A site that mixes exposed backbone, greasy side chains and charged groups poses several chemical problems at once. On this PqqD family protein from Enterococcus, a binder had to meet a strand edge, cover hydrophobic surface shared between strands and helices, and accommodate several glutamates nearby. The binder was a nanobody (VHH). All structures and binding effects were predicted by a model, and experiments might show something different.

Target sequence: MKLNKAISYEKLGNTIYLSSDEGIFLLENEVATYIFDLLTKEQTIKEIKLKVKEKFSHANELTKEGTDLFIENFLTDLSKRSIVC

Starting nanobody: QLQLVESGGGLVQPGGSLRLSCEASGFTFSNYVFGWYRQAPGKQRELVAFIDTDALTRYADSVKGRFTISRDNAKNTVYLQMNSLRPEDTAIYYCATRRPHMFRRVGEFDYWGKGTPVTVSS

Numbering runs sequentially along each chain, not by an antibody scheme, and residues belong to the binder unless marked as the target's. In the starting model, CDR3 formed backbone hydrogen bonds with target I24, L26 and E28 and laid M102 and F103 against the helices, while CDR2 met target G13, N14 and Y17. Each candidate was made from the best design so far and compared with it.

## Candidate 1: L56I/R98A

L56I/R98A was inferior to the start by the score. L56 in CDR2 had rested against target G13, and R98 in CDR3 had formed a salt bridge with target E28. The variant could not be placed reliably, so its contacts were unknown. Alanine cannot pair with a carboxylate, a plausible cost, but the two substitutions were not separated.

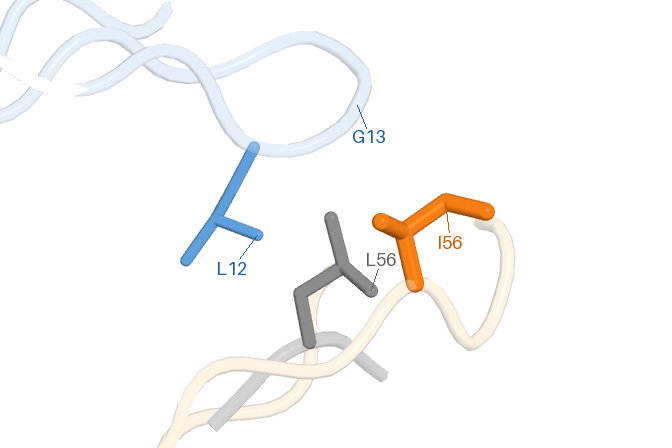
L56I is shown with the old side chain in gray, the new one in orange, and target L12 and G13 in blue. In every panel, a dashed line is a polar contact in that particular model; only those that persist from model to model count as bonds in the text.

## Candidate 2: R58S/R98L

The pair R58S/R98L was expected to reduce affinity. R58 in CDR2 had lain against target Y17, and serine offers much less reach. Leucine at 98 kept some bulk but lacked the charge to complement target E28. Again no trustworthy pose emerged. Both candidates so far had removed R98, which hinted that its charge mattered.

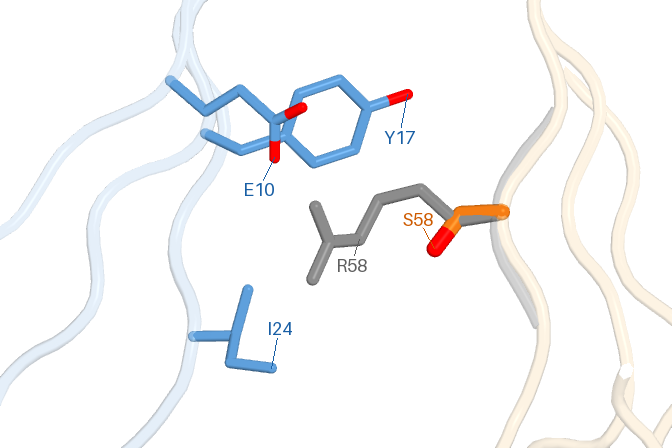
R58S, laid onto the earlier design's pose, is shown with target E10, Y17 and I24.

## Candidate 3: V33T/L56Y

With V33T/L56Y, the candidate was far superior by the score and became the best design so far. V33 in CDR1 had only grazed target E28, whereas threonine hydrogen-bonded to it. Y56 kept the contact with target G13 and extended to target L12, as a broad ring can on a nonpolar patch. Elsewhere, D52 gained a hydrogen bond to target Y17, D54 gained one to the backbone of target N14, and M102 reached target F70. This comparison alone could not divide the credit.

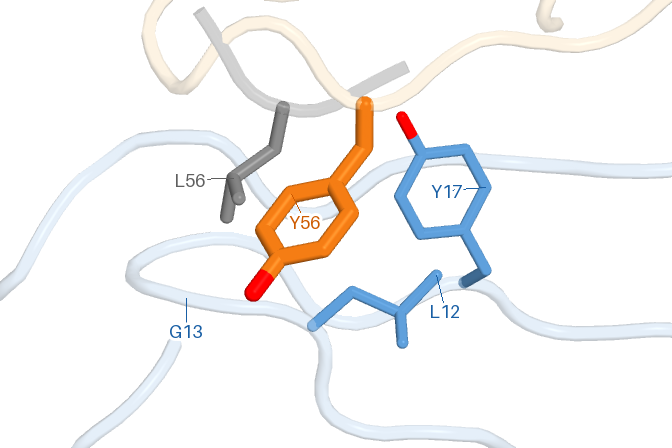
L56Y is shown beside target L12, G13 and Y17.

## Candidate 4: H101G/V106L

H101G/V106L, both in CDR3, was expected to enhance affinity and was carried forward alongside V33T/L56Y. Position 101 bonded to target E28 through its backbone, which glycine also did. Position 106 kept its backbone bond to target I24 and its packing against target I24 and L26. With the partners unchanged, the contacts did not explain the gain. Leucine may have filled the space more fully, or glycine may have eased the bend of the loop.

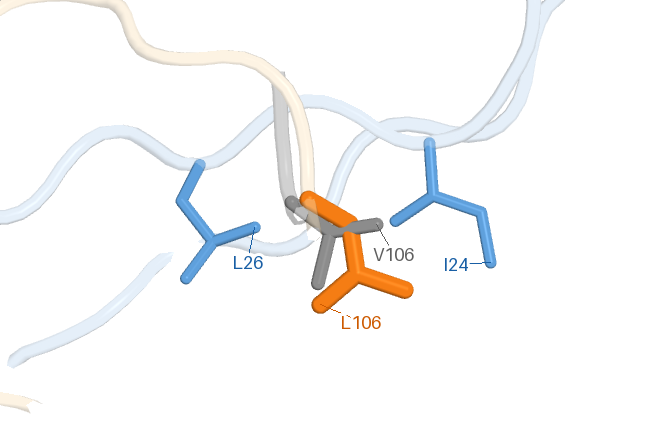
V106L is shown with target I24 and L26.

## Candidate 5: R105N/L106Y

A large reduction in affinity was predicted for R105N/L106Y. In CDR3, R105 had hydrogen-bonded to the backbone of target E22 and leaned on target F25, close to the like charge of target R81. Asparagine removed that possible repulsion but also the hydrogen bond. Y106 kept leucine's partners. Further away, R58 lost a salt bridge that it had by then formed with target E10, and M102 lost touch with target V31, suggesting a wider shift in the fit.

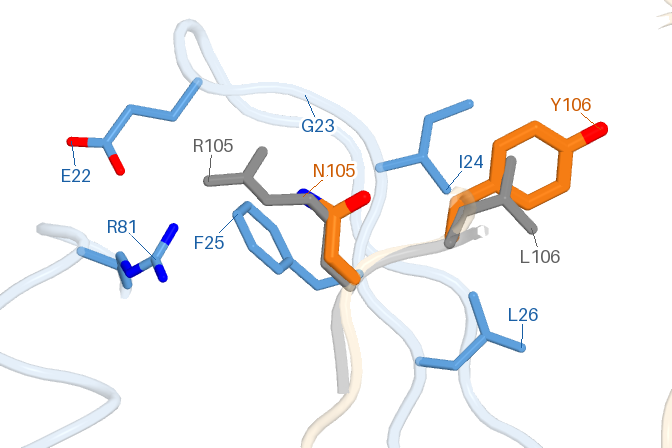
R105N and L106Y are shown with target E22 through L26 and R81.

## Candidate 6: R98H/R105P

R98H/R105P was far inferior by the score. The pose was too uncertain to assign new contacts. Histidine is shorter than arginine and mostly neutral, so it was probably a poor partner for target E28. Proline could not reproduce the reach of R105 to target E22, and may have distorted the backbone between R104 and L106, both of which had paired with the target's strand.

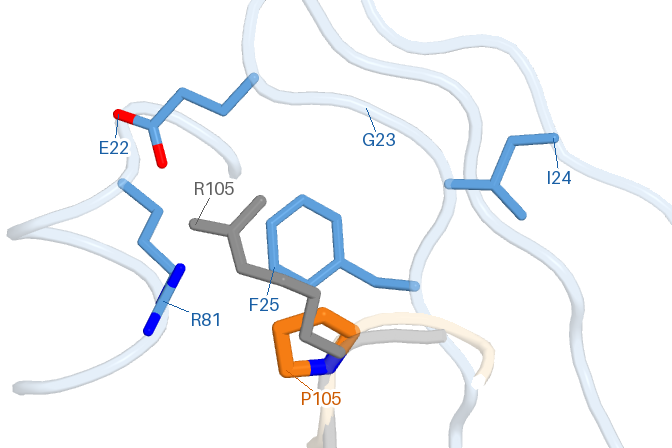
R105P is shown near target E22, G23, I24, F25 and R81.

## Candidate 7: F103E/R105Y

Substituting F103E/R105Y was expected to reduce affinity sharply. F103 had occupied a largely hydrophobic pocket formed by target F25, L27, F74, D77, L78, R81 and I83. No dependable pose was obtained for the variant. Burying a carboxylate there, near target D77, would probably be costly, although replacing R105 may also have contributed.

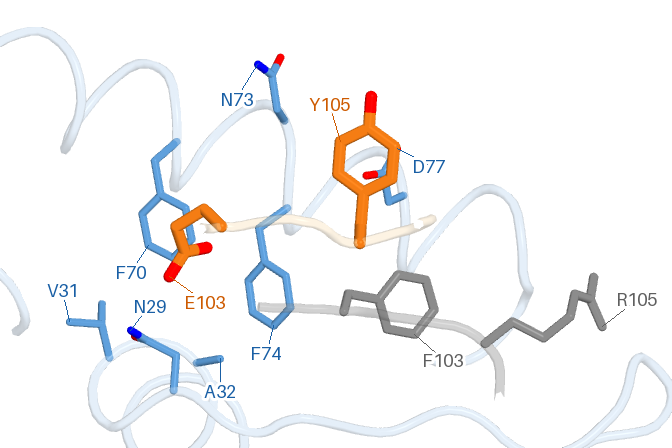
F103E and R105Y, laid onto the earlier design's pose, are shown with target N29, V31, A32, F70, N73, F74 and D77.

## Candidate 8: F50R/L106F

By the score, F50R/L106F was far inferior to the best design so far. F50 in CDR2 had covered target Y17 and L26, and arginine exchanged that packing for a salt bridge with target E28. F106 retained leucine's contacts and added target Y17, while D52 lost its hydrogen bond to that tyrosine. The new charge pair apparently did not compensate for lost nonpolar cover at 50, crowding at 106, or both.

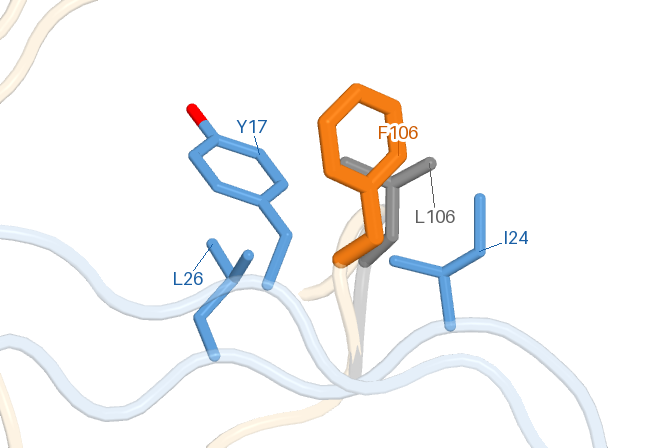
L106F is shown with target Y17, I24 and L26.

## Candidate 9: R58L/M102Y

Reduced affinity was expected from R58L/M102Y. L58 still touched target Y17 but could not form the salt bridge with target E10. M102 had fitted against target N29, V31, A32 and F74, whereas tyrosine met target N29, A32 and F70. A flexible methionine may follow this surface more closely than a rigid ring, but either substitution could have caused the decline.

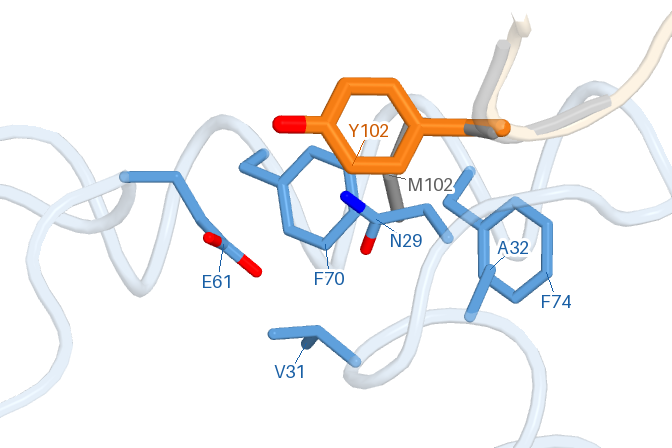
M102Y is shown among target N29, V31, A32, E61, F70 and F74.

## Candidate 10: F103L

F103L alone left the score about level and was not carried forward. Leucine reached all of phenylalanine's partners except target R81, and R105 gained a salt bridge with target E22. An aromatic ring therefore seemed dispensable in this pocket when another sizeable hydrophobic side chain took its place.

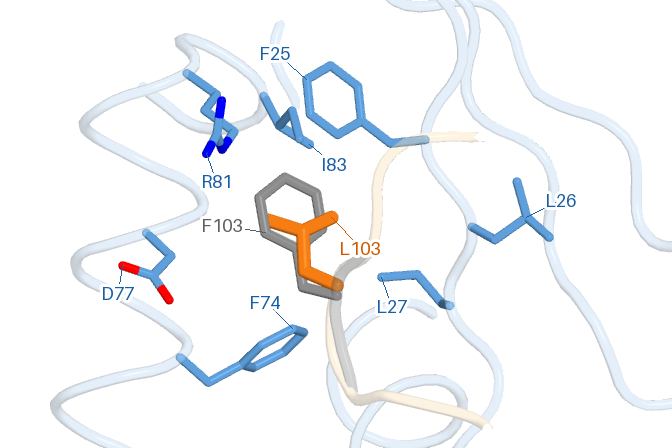
F103L is shown with target F25, L26, L27, F74, D77, R81 and I83.

## Candidate 11: D54I

The single CDR2 substitution D54I was inferior by the score. Aspartate had hydrogen-bonded to the backbone of target N14. Isoleucine instead lay against target L12, and the salt bridge between R58 and target E10 disappeared. The polar contact may have helped to position CDR2, a role that extra hydrophobic contact did not fill.

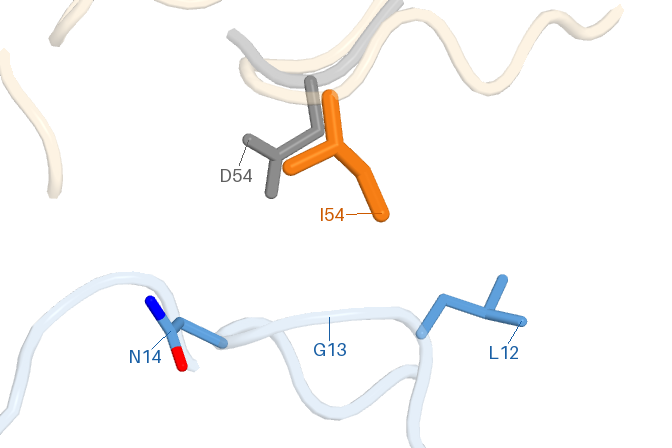
D54I is shown beside target L12, G13 and N14.

## Candidate 12: F103Y/L106I

F103Y/L106I was expected to reduce affinity greatly. Y103 gained target L18 and a backbone bond with target L26, but lost target F74, D77 and L78 on the helical side of the pocket. I106 kept leucine's partners. R58 parted from target E10 and M102 from target V31, while R105 moved away from target R81. The pocket may have accommodated a hydroxyl poorly, though the branching of isoleucine could not be ruled out as a cause.

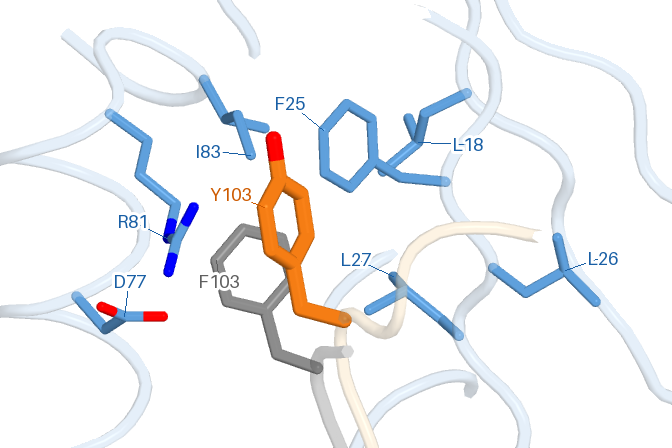
F103Y is shown with target L18, F25, L26, L27, D77, R81 and I83.

## Candidate 13: R104H

On its own, R104H in CDR3 was far inferior by the score. Histidine preserved the backbone bond to target L26, added packing against target L26 and E28, and hydrogen-bonded to the latter. L106 also reached target Y17. However, target E28 lost its salt bridge with R98, its packing with P100 and its backbone-to-backbone bond with G101. Histidine appeared to gain its own contacts at the expense of a more valuable network.

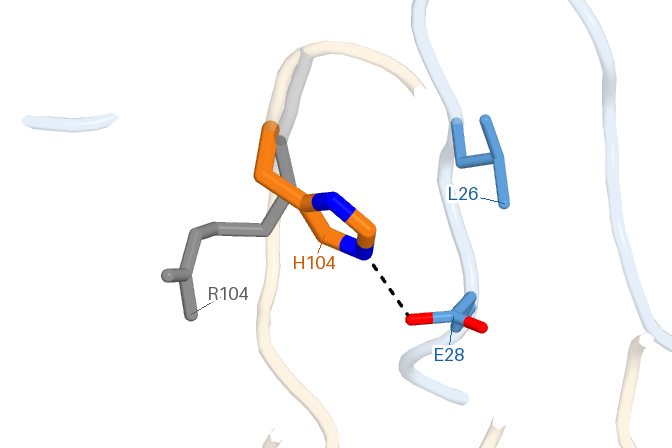
R104H is shown with target L26 and E28.

## Candidate 14: T33V

T33V, which restored the starting CDR1 residue, was expected to enhance affinity and gave the new best design so far. The hydrogen bond seen in candidate 3 was already absent, and both threonine and valine made only marginal contact with target E28. The contacts thus offered no explanation, though a methyl group may have suited this position better than a hydroxyl. The result suggested that L56Y had driven the gain in candidate 3.

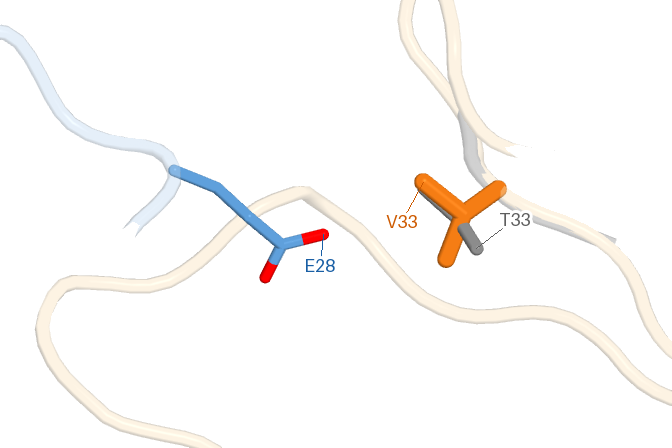
T33V is shown next to target E28.

## Candidate 15: Y56F

Predicted affinity was essentially unchanged by Y56F, so tyrosine stayed. Both rings rested on target L12. M102 picked up target E65, and D54 lost a hydrogen bond to the side chain of target N14. The ring, more than its hydroxyl, seemed to be the useful feature at 56.

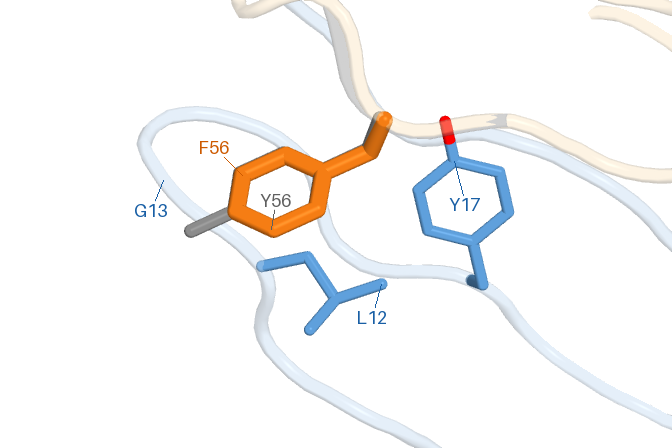
Y56F is shown with target L12, G13 and Y17.

## Candidate 16: R58L/M102Y

Applied with valine at 33, R58L/M102Y was again inferior by the score. L58 kept target Y17 but lost the salt bridge to target E10, and Y102 gave up target V31 and F74. D54 also lost a hydrogen bond to target N14. The agreement with candidate 9 strengthened the case against the pair without showing which substitution was responsible.

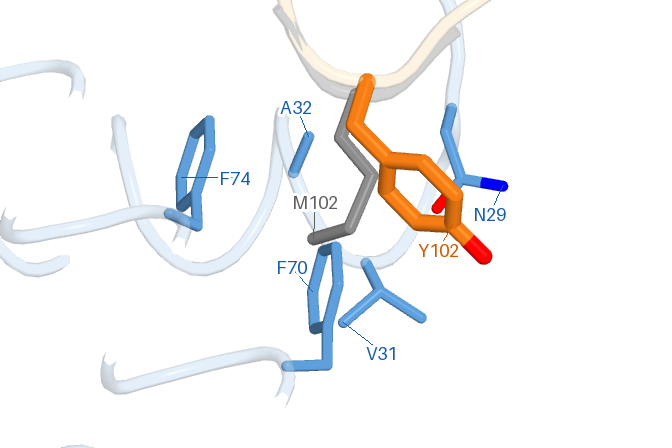
M102Y is shown with target N29, V31, A32, F70 and F74.

## Candidate 17: F103L

In the V33 background, F103L was roughly equivalent by the score and was not adopted. Leucine again kept every pocket contact except target R81. This time R105 gained no salt bridge, so the tolerance of leucine probably did not depend on that compensation.

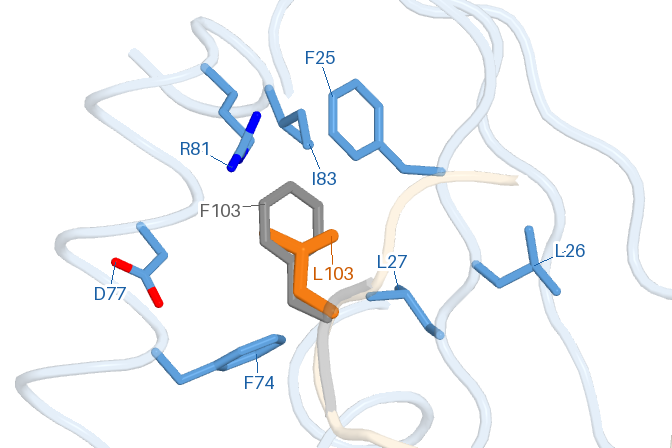
F103L is shown amid target F25, L26, L27, F74, D77, R81 and I83.

## The best design and what the predictions favored

Candidate 14 was the best overall. It differed from the start by L56Y/H101G/V106L, was far superior to it by the score, and had a confidently predicted interface.

Final nanobody: QLQLVESGGGLVQPGGSLRLSCEASGFTFSNYVFGWYRQAPGKQRELVAFIDTDAYTRYADSVKGRFTISRDNAKNTVYLQMNSLRPEDTAIYYCATRRPGMFRRLGEFDYWGKGTPVTVSS

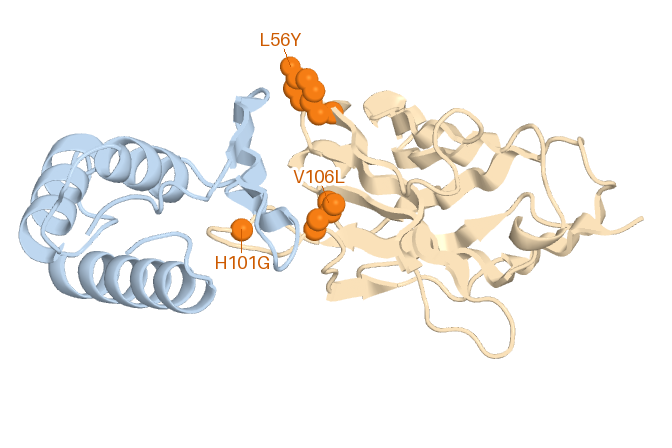
The whole final complex is shown with the target in pale blue, the binder in pale orange, and side chains that differ from the start as orange spheres.

The predictions favored a CDR3 whose backbone at 101, 104 and 106 paired with target E28, L26 and I24, supported by hydrophobic side chains: methionine at 102, phenylalanine or leucine at 103, and leucine at 106, which arrived together with glycine at 101. Arginines were best retained at 98, opposite target E28, and at 104 and 105. In CDR2, the favored arrangement had F50 over target Y17 and L26, an aromatic ring at 56 against target L12, D52 and D54 bonding to target Y17 and N14, and R58 paired with target E10. Valine was preferred to threonine at 33.

The clearest substitutions to avoid were R104H and D54I, each tested alone. Paired substitutions argued less directly against charge or a hydroxyl at 103, aromatic rings at 102 or 106, and replacing F50, R58, R98 or R105. Several variants gained a local contact while losing established ones elsewhere, and the predictions generally favored keeping the wider network intact.